Reading a Nanobody Interface on Acyl Carrier Protein, One Swap at a Time

The most distinctive residue at this site is a serine at the start of a helix, the one that carries the phosphopantetheine arm in acyl carrier proteins. Around it lies a mixed surface: greasy side chains along the helix, flanked by acidic ones. A binder here has to satisfy both.

The target is bacterial acyl carrier protein, and the binder is a nanobody. All structures and outcomes below are computed from models of the interface; none has been measured in an experiment. Residues are numbered sequentially along each chain, so nanobody numbers may differ from the usual antibody schemes.

Target, acyl carrier protein: MKATVENVKEVIAEAEVLGDASEMKNDIPLRDQGIDSLDVVNVYLLLEEKFDIKIPDEDLSQVRTISDIVEYINKKVD
Starting nanobody: QVQLVESGGGLVQAGGSLRLSCAASGSIADARAVGWYRQAPGKQRELVAAIYGQVFPAYADSVKGRFTLSRDNAKNTVYLQMNSLKPEDTAVYYCNVYIGRDYWGQGTQVTVSS

Modelled complex:
């Protein structure tokens, strides 16, 4: 399944980290937009489940923003 | 199947410290997340601390700076060092390991007296 800004924002909303994920900026790190460190863990777990991927530790620097996440997932699912 | 056994709980005075241990019966090296939850009487279970993968530790705001989560894959053990304990930290603490699904321990009581 391909990642989009929209379906990544849906995952973030499912993690109950923000009441309105549609207001999030695509190029600002999640942690700088009101998502605390525990919620980020939950977001990563939900992304792995939804897209059937693994995000190894060395790749964590590549998944800081919504734009990063979309690009990363689409590279992995291809 | 993974079995988890918590230890290290007990009664401690406010300002004190405890170290919780969670021993796993099998390998946790492949766990996507390990952590600790807690549940106080009459409250919902809440996530206290988690490590994603091997490196990314995360903490609830209420315990940041006071609690430290670590894992030792060689010993199949997860630790929670709890410092500067407060009566509000009183709860049953549950170890959690996620390997395709959640595995839970039976819990260890932590009681912090004022």
């Amino acid at each position: 399944m391909k990642a989009t800004v929209e379906n990544v924002k849906e995952v973030i909303a499912e993690a109950e980290v923000l009441g309105d994920a549609s207001e999030m900026k695509n190029d600002i790190p999640l942690r700088d937009q009101g998502i605390d460190s525990l919620d980020v863990v939950n977001v990563y777990l939900l992304l792995e489940e939804k897209f059937d991927i693994k995000i190894p530790d060395e790749d964590l620097s590549q998944v800081r923003t919504i734009s990063d996440i979309v690009e990363y997932i689409n590279k992995k699912v291809d | 199947q993974v079995q988890l056994v918590e230890s290290g709980g007990g009664l401690v005075q406010a300002g004190g410290s405890l170290r919780l241990s969670c021993a796993a019966s099998g390998s946790i090296a492949d766990a996507r997340a390990v952590g600790w939850y807690r549940q106080a009487p009459g409250k919902q279970r809440e996530l206290v601390a988690a490590i994603y993968g091997q490196v990314f530790p995360a903490y609830a705001d209420s315990v940041k700076g006071r609690f430290t989560l670590s894992r030792d894959n060689a010993k199949n053990t997860v630790y929670l060092q709890m410092n500067s304990l407060k009566p509000e930290d009183t709860a049953v603490y549950y170890c959690n390991v996620y390997i395709g699904r959640d595995y839970w321990g039976q819990g260890t009581q932590v009681t912090v007296s004022s």

The serine is target Ser37. In the starting model, nanobody CDR2 covers most of the site: Tyr52 and Phe56 lie over the helix, while Ala58 sits beside Ser37. Arg32 in CDR1 pairs with target Glu48, and Tyr98 in CDR3 rests on target Leu45. Each variant below is compared with the parent sequence, the best design so far. Swaps are carried forward only when the variant is predicted to beat that parent.

1. Is there room for a larger, more polar side chain next to Ser37? The swap is Ala58 to Thr, in CDR2. Ala58 packs against target Ser37 and Leu38.
Prediction: the variant is less likely to bind, by the model, and the parent sequence stays. The new contacts can't be modelled reliably. Threonine's extra bulk may be hard to fit where a small alanine already sits close to the target.

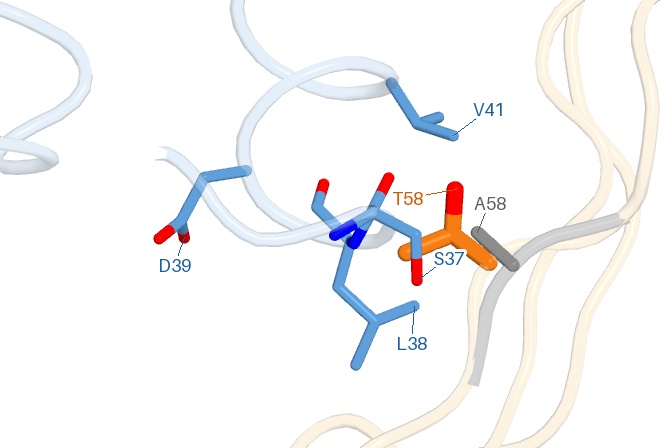
Ala58 to Thr laid onto the parent's pose, with the old side chain in gray, the new one in orange and target residues including Ser37 and Leu38 in blue. Throughout, dashed lines are the polar contacts of just the one model drawn; the discussion ignores those that don't recur across predictions.

2. Does the greasy helix face need an aromatic ring, or will a branched aliphatic chain do? The swap is Phe56 to Leu, in CDR2. Phe56 lies against target Val40, Val41 and Tyr44.
Prediction: the swap is deleterious, so Phe56 remains. No dependable pose shows what Leu56 touches. Leucine is still hydrophobic but smaller and not aromatic, so it probably covers less of this surface.

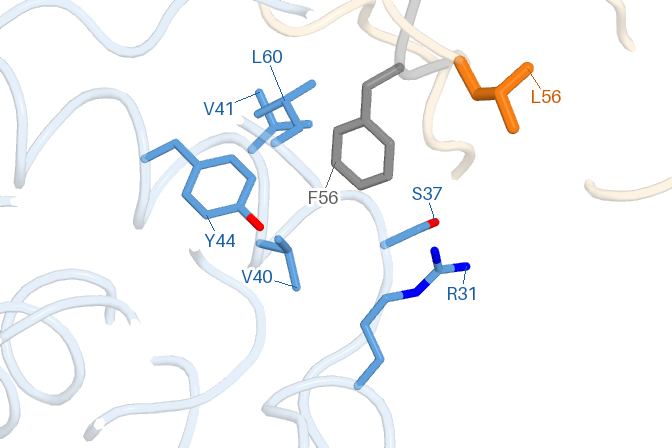
Phe56 to Leu laid onto the parent's pose, near target Val40, Val41, Tyr44 and Leu60.

3. Could a large aromatic side chain in CDR1 make more of the helix? The swap is Ala33 to Phe. Ala33 makes one small hydrophobic contact, with target Leu45.
Prediction: this variant is expected to bind less well than the parent sequence, which is kept. The model doesn't settle on a contact pattern for Phe33. The ring suits a greasy neighbor in character, so its size and stiffness are the likelier problem.

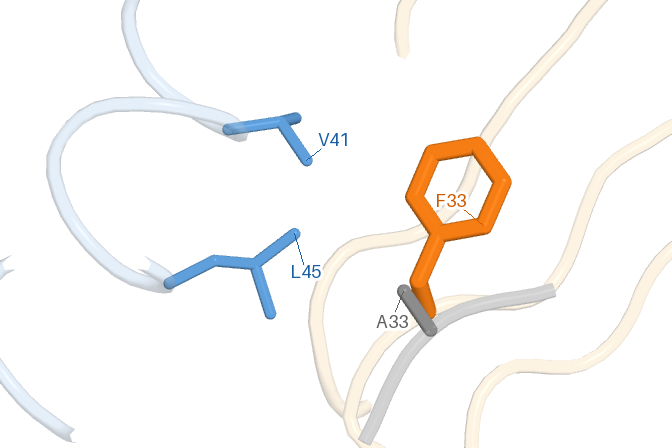
Ala33 to Phe, with target Val41 and Leu45.

4. What happens when Phe56 to Leu is paired with a second swap, Tyr59 to Phe? Phe56 covers target Val40, Val41 and Tyr44, while Tyr59 hydrogen-bonds to target Ser37 through its backbone.
Prediction: the pair is deleterious, and neither swap is kept. Neither new residue has a trustworthy pose. Phe56 to Leu was already unfavorable alone, which may be enough to explain the result; the effect of Tyr59 to Phe can't be separated out.

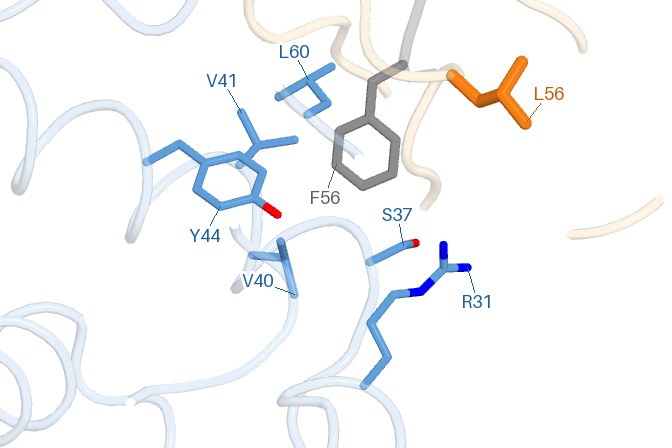
Phe56 to Leu laid onto the parent's pose, with target Val40, Val41, Tyr44 and Leu60 among the residues drawn.

5. Does the side chain matter at a position that bonds through its backbone? The swap is Gln54 to His, in CDR2. The backbone of Gln54 hydrogen-bonds to target Asp57.
Prediction: the swap is neutral, and the parent sequence stays unchanged. The contacts of His54 are uncertain. Since the listed bond doesn't use the glutamine side chain, a different polar side chain may simply matter little.

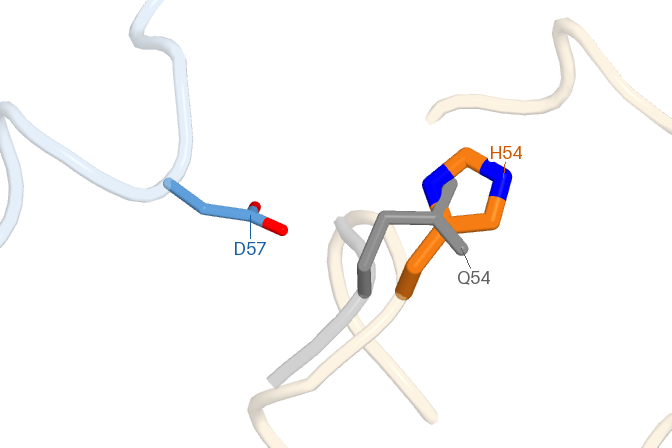
Gln54 to His, with target Asp57.

6. Can a long, uncharged side chain stand in for arginine in CDR1? The swap is Arg32 to Met. Arg32 packs against target Glu48 and forms a salt bridge with it, and its side chain also hydrogen-bonds to the backbone of target Ile55.
Prediction: the variant is less likely to bind, by the model, so Arg32 stays. Met32 has no clear modelled contacts, but methionine has no charge to offer Glu48 and can't replace arginine's hydrogen bonding.

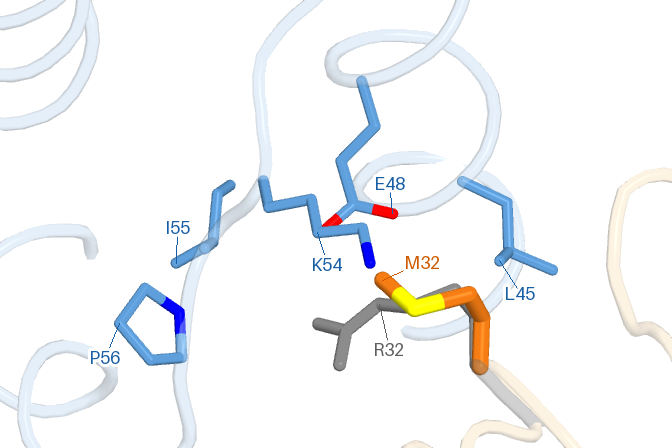
Arg32 to Met laid onto the parent's pose, with target Glu48, Lys54, Ile55 and Pro56 among the residues drawn.

7. Will the CDR2 loop accept a rigid residue in place of its glycine? The swap is Gly53 to Pro. Gly53 only grazes target Asp57.
Prediction: the swap is deleterious and is not carried forward. The variant's contacts are unresolved. With so little contact to lose, the cause may lie in the loop itself, because proline restricts a backbone that glycine leaves flexible.

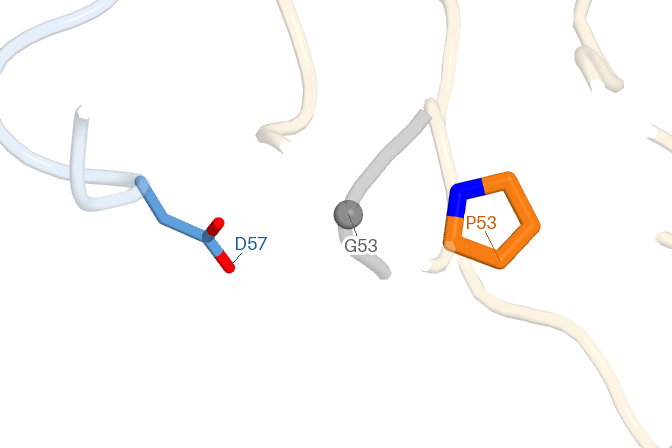
Gly53 to Pro, with target Asp57.

8. What does a long, positively charged side chain do at position 33 in CDR1? The swap is Ala33 to Lys. Ala33 touches only target Leu45.
Prediction: the swap is beneficial, and Lys33 joins the parent sequence. Lys33 now packs on both target Val41 and Leu45. Elsewhere, the backbone of Val55 gains a hydrogen bond to target Asp57, and Tyr98 packs on and hydrogen-bonds to target Glu49, while Tyr52 loses Leu45. Lysine's long aliphatic stretch probably helps it reach both greasy residues.

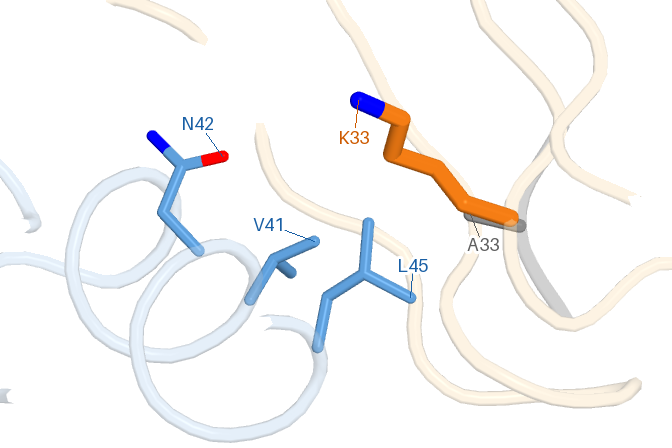
Ala33 to Lys, with target Val41, Asn42 and Leu45.

9. Can histidine do arginine's job beside an acidic residue? The swap is Arg32 to His. In the new parent sequence, Arg32 keeps its salt bridge with target Glu48 and its side-chain hydrogen bond to the backbone of Ile55, and it also packs on target Lys54.
Prediction: the variant is much less likely to bind, by the model, and Arg32 is retained. No firm pose is available for His32. Histidine is shorter and often uncharged near neutral pH, so it is probably a poor partner for Glu48.

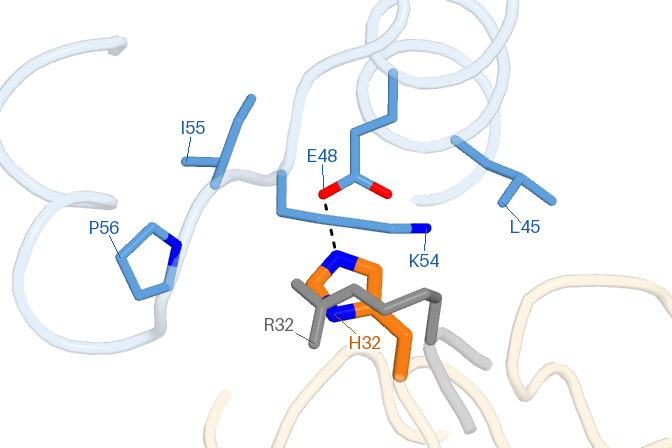
Arg32 to His, with target Glu48, Lys54, Ile55 and Pro56 among the residues drawn.

10. Is there space for a large aromatic ring at the start of CDR2? The swap is Ala50 to Tyr. Ala50 makes only slight contact with target Leu38 and Val41.
Prediction: the swap is strongly deleterious, and alanine stays. How Tyr50 would sit is unclear. The likely trouble is bulk: tyrosine is far larger than the alanine it replaces.

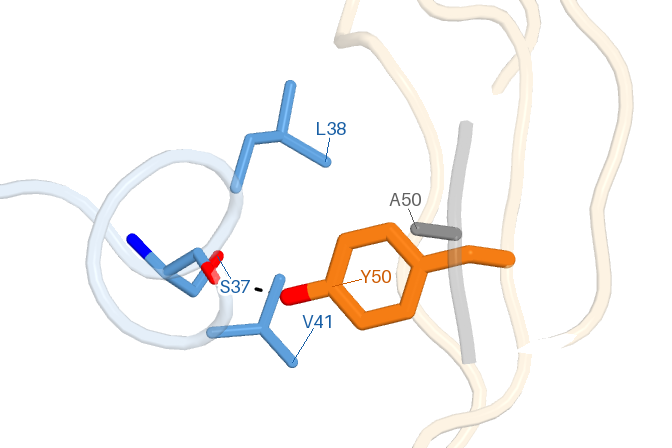
Ala50 to Tyr, with target Ser37, Leu38 and Val41.

11. Can the positive charge stay at position 32 while position 33 is stripped back? The swaps are Arg32 to Lys and Lys33 to Gly. Arg32 has its salt bridge to target Glu48, its packing on Lys54 and its bond to the backbone of Ile55; Lys33 packs on target Val41 and Leu45.
Prediction: the pair is strongly deleterious, and both parent residues remain. Neither replacement is placed with confidence. Glycine has no side chain to cover the greasy pair, and lysine may not reproduce arginine's interactions, but the two effects can't be told apart.

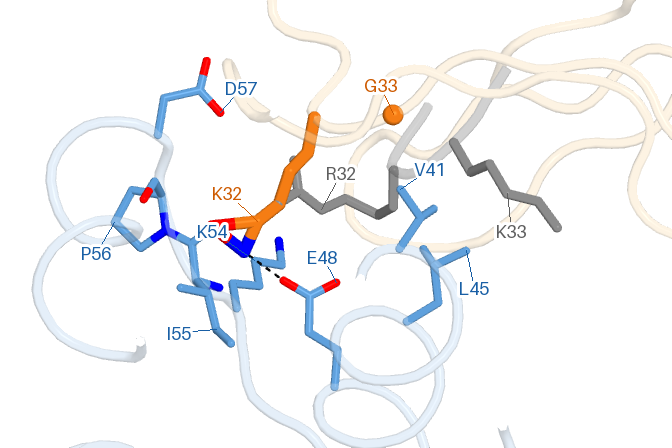
Arg32 to Lys and Lys33 to Gly, with target Val41, Leu45, Glu48 and Ile55 among the residues drawn.

12. What is tyrosine's hydroxyl worth at the center of the site? The swap is Tyr52 to Phe, in CDR2. Tyr52 packs on target Val41, Tyr44, Glu48 and Leu60, and hydrogen-bonds to Glu48.
Prediction: the variant is much more likely to bind, by the model, and Phe52 is carried forward. The hydrogen bond goes, but Phe52 keeps the packing and adds target Leu45 and Ile55. Phe56 shifts too, gaining Asp57 and losing Val41. A less polar ring probably suits this largely greasy pocket better.

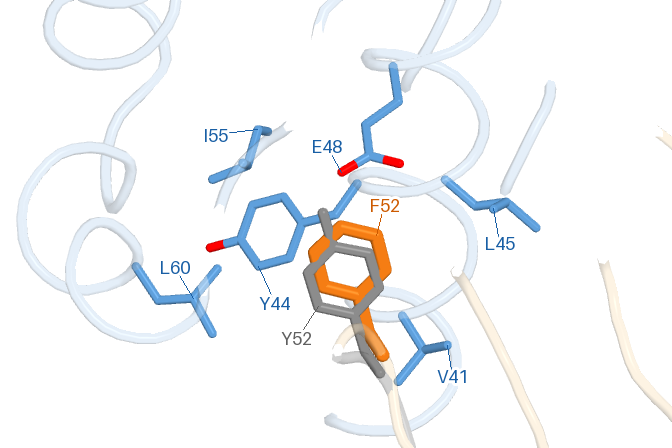
Tyr52 to Phe, with target Val41, Tyr44, Leu45, Glu48, Ile55 and Leu60.

13. Do more polar side chains in CDR2 suit the acidic edge of the site? The swaps are Gln54 to Arg and Phe56 to His. The backbone of Gln54 hydrogen-bonds to target Asp57, and Phe56 packs on that same aspartate.
Prediction: the pair is strongly deleterious and is dropped. Its contacts remain unresolved. Replacing phenylalanine with a smaller, more polar ring is a plausible cause, though Gln54 to Arg could contribute as well.

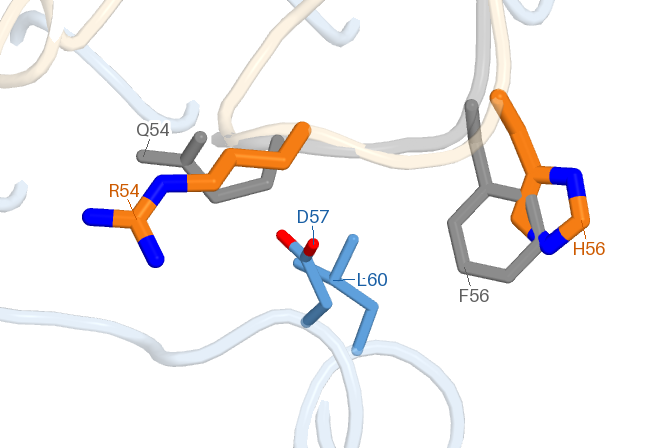
Gln54 to Arg and Phe56 to His, with target Asp57 and Leu60.

14. Would hydroxyl groups help the CDR2 tip? The swaps are Val55 to Thr and Pro57 to Thr. Val55 packs on target Asp57 and hydrogen-bonds to it through its backbone; Pro57 has no steady target contact.
Prediction: the pair is beneficial, and both threonines enter the parent sequence. Thr55 keeps the backbone bond and adds another hydrogen bond to Asp57, a sensible match between a hydroxyl and an acid. Thr57 still has no steady contact, while Phe56 trades Asp57 for Val40 and Val41. The pair was tested together, so the gain can't be assigned to either swap.

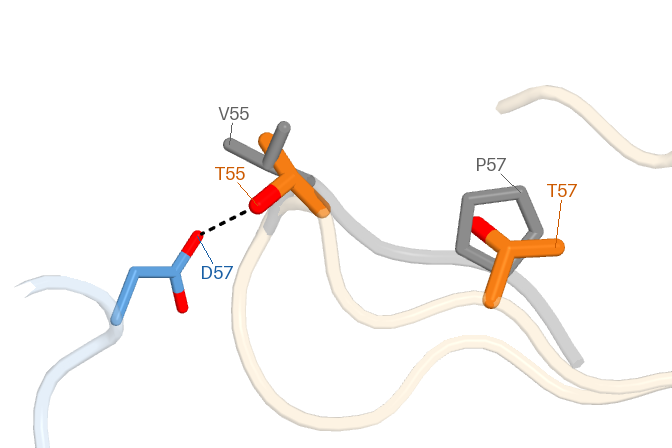
Val55 to Thr and Pro57 to Thr, with target Asp57.

15. Are a charge at 33 and a hydroxyl at 55 both needed? The swaps are Lys33 to Val and Thr55 to Val. Lys33 packs on target Val41 and Leu45; Thr55 makes two hydrogen bonds to Asp57, one of them through its backbone.
Prediction: the pair is neutral, so the parent sequence keeps Lys33 and Thr55. Val33 still packs on Val41 and Leu45. Val55 keeps the backbone bond and packs on Asp57, while Phe52 loses Leu45. The preserved hydrophobic contacts may offset what is lost, though opposing effects could also be hidden in the pair.

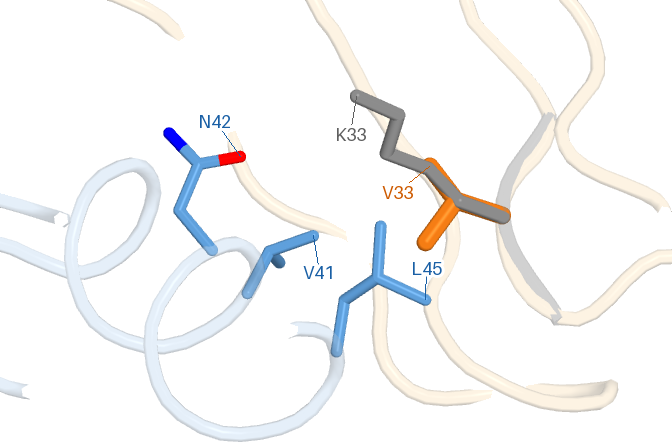
Lys33 to Val, with target Val41, Asn42 and Leu45.

16. Can Gly53 take on just a methyl group? The swap is Gly53 to Ala. Gly53 barely meets target Asp57.
Prediction: the swap is neutral, and glycine stays. Ala53 makes only faint contact with target Ile55 and Asp57, and Thr55 now also packs on Asp57. Such a small change at the margin of the interface probably has little to alter.

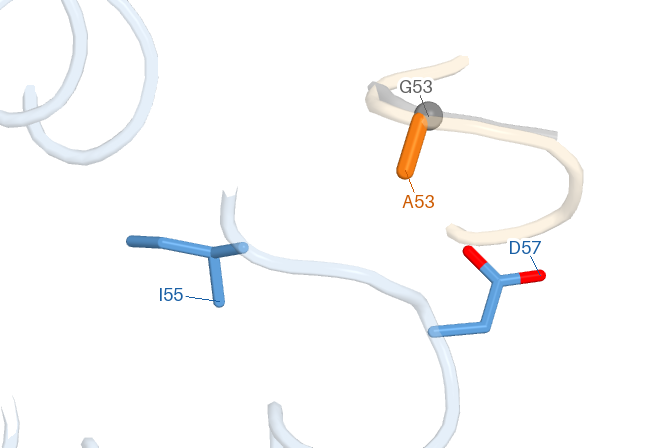
Gly53 to Ala, with target Ile55 and Asp57.

The best design overall is therefore the parent sequence that emerged from the Val55 and Pro57 swaps. It carries Lys33, Phe52, Thr55 and Thr57, is predicted to be far better than the starting nanobody, and has a confidently modelled interface.

Best design: QVQLVESGGGLVQAGGSLRLSCAASGSIADARKVGWYRQAPGKQRELVAAIFGQTFTAYADSVKGRFTLSRDNAKNTVYLQMNSLKPEDTAVYYCNVYIGRDYWGQGTQVTVSS

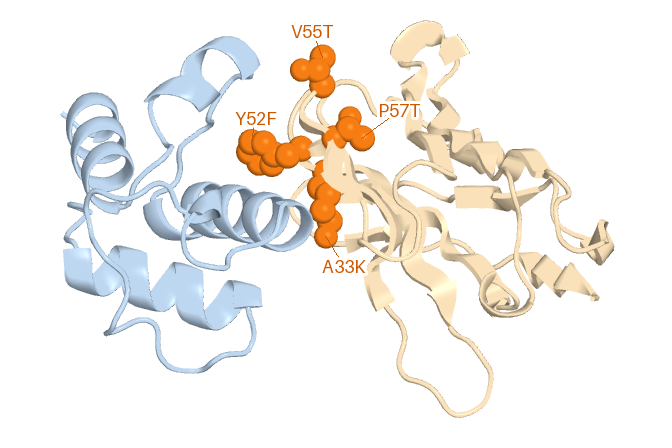
The whole final complex, with the target in pale blue, the nanobody in pale orange and the side chains that differ from the start as orange spheres.

What this target wants from a binder

The predictions favor a greasy center with polar contacts around it. At position 52, phenylalanine is the clearest lesson: it spans target Val41, Tyr44, Leu45, Glu48, Ile55 and Leu60, and losing tyrosine's hydroxyl is predicted to help greatly. Position 56 also favors phenylalanine. Leucine is predicted to be worse there, and histidine fared badly in a pair.

At position 32, keep arginine for target Glu48 and the backbone of Ile55. Methionine and histidine are both predicted to be worse, and lysine failed only alongside another swap, so its own effect is unknown. Position 33 favors a side chain that can cover Val41 and Leu45. Lysine does this well, valine may also serve, and phenylalanine is disfavored.

Near target Asp57, the backbone bonds from positions 54 and 55 deserve protection. Threonine at 55 is reasonable but not proven essential, and histidine at 54 appears tolerable. Position 53 seems to accept glycine or alanine, but not proline. Finally, avoid bulk where the nanobody sits close: the predictions favor alanine at 50 and 58 over the larger residues tried.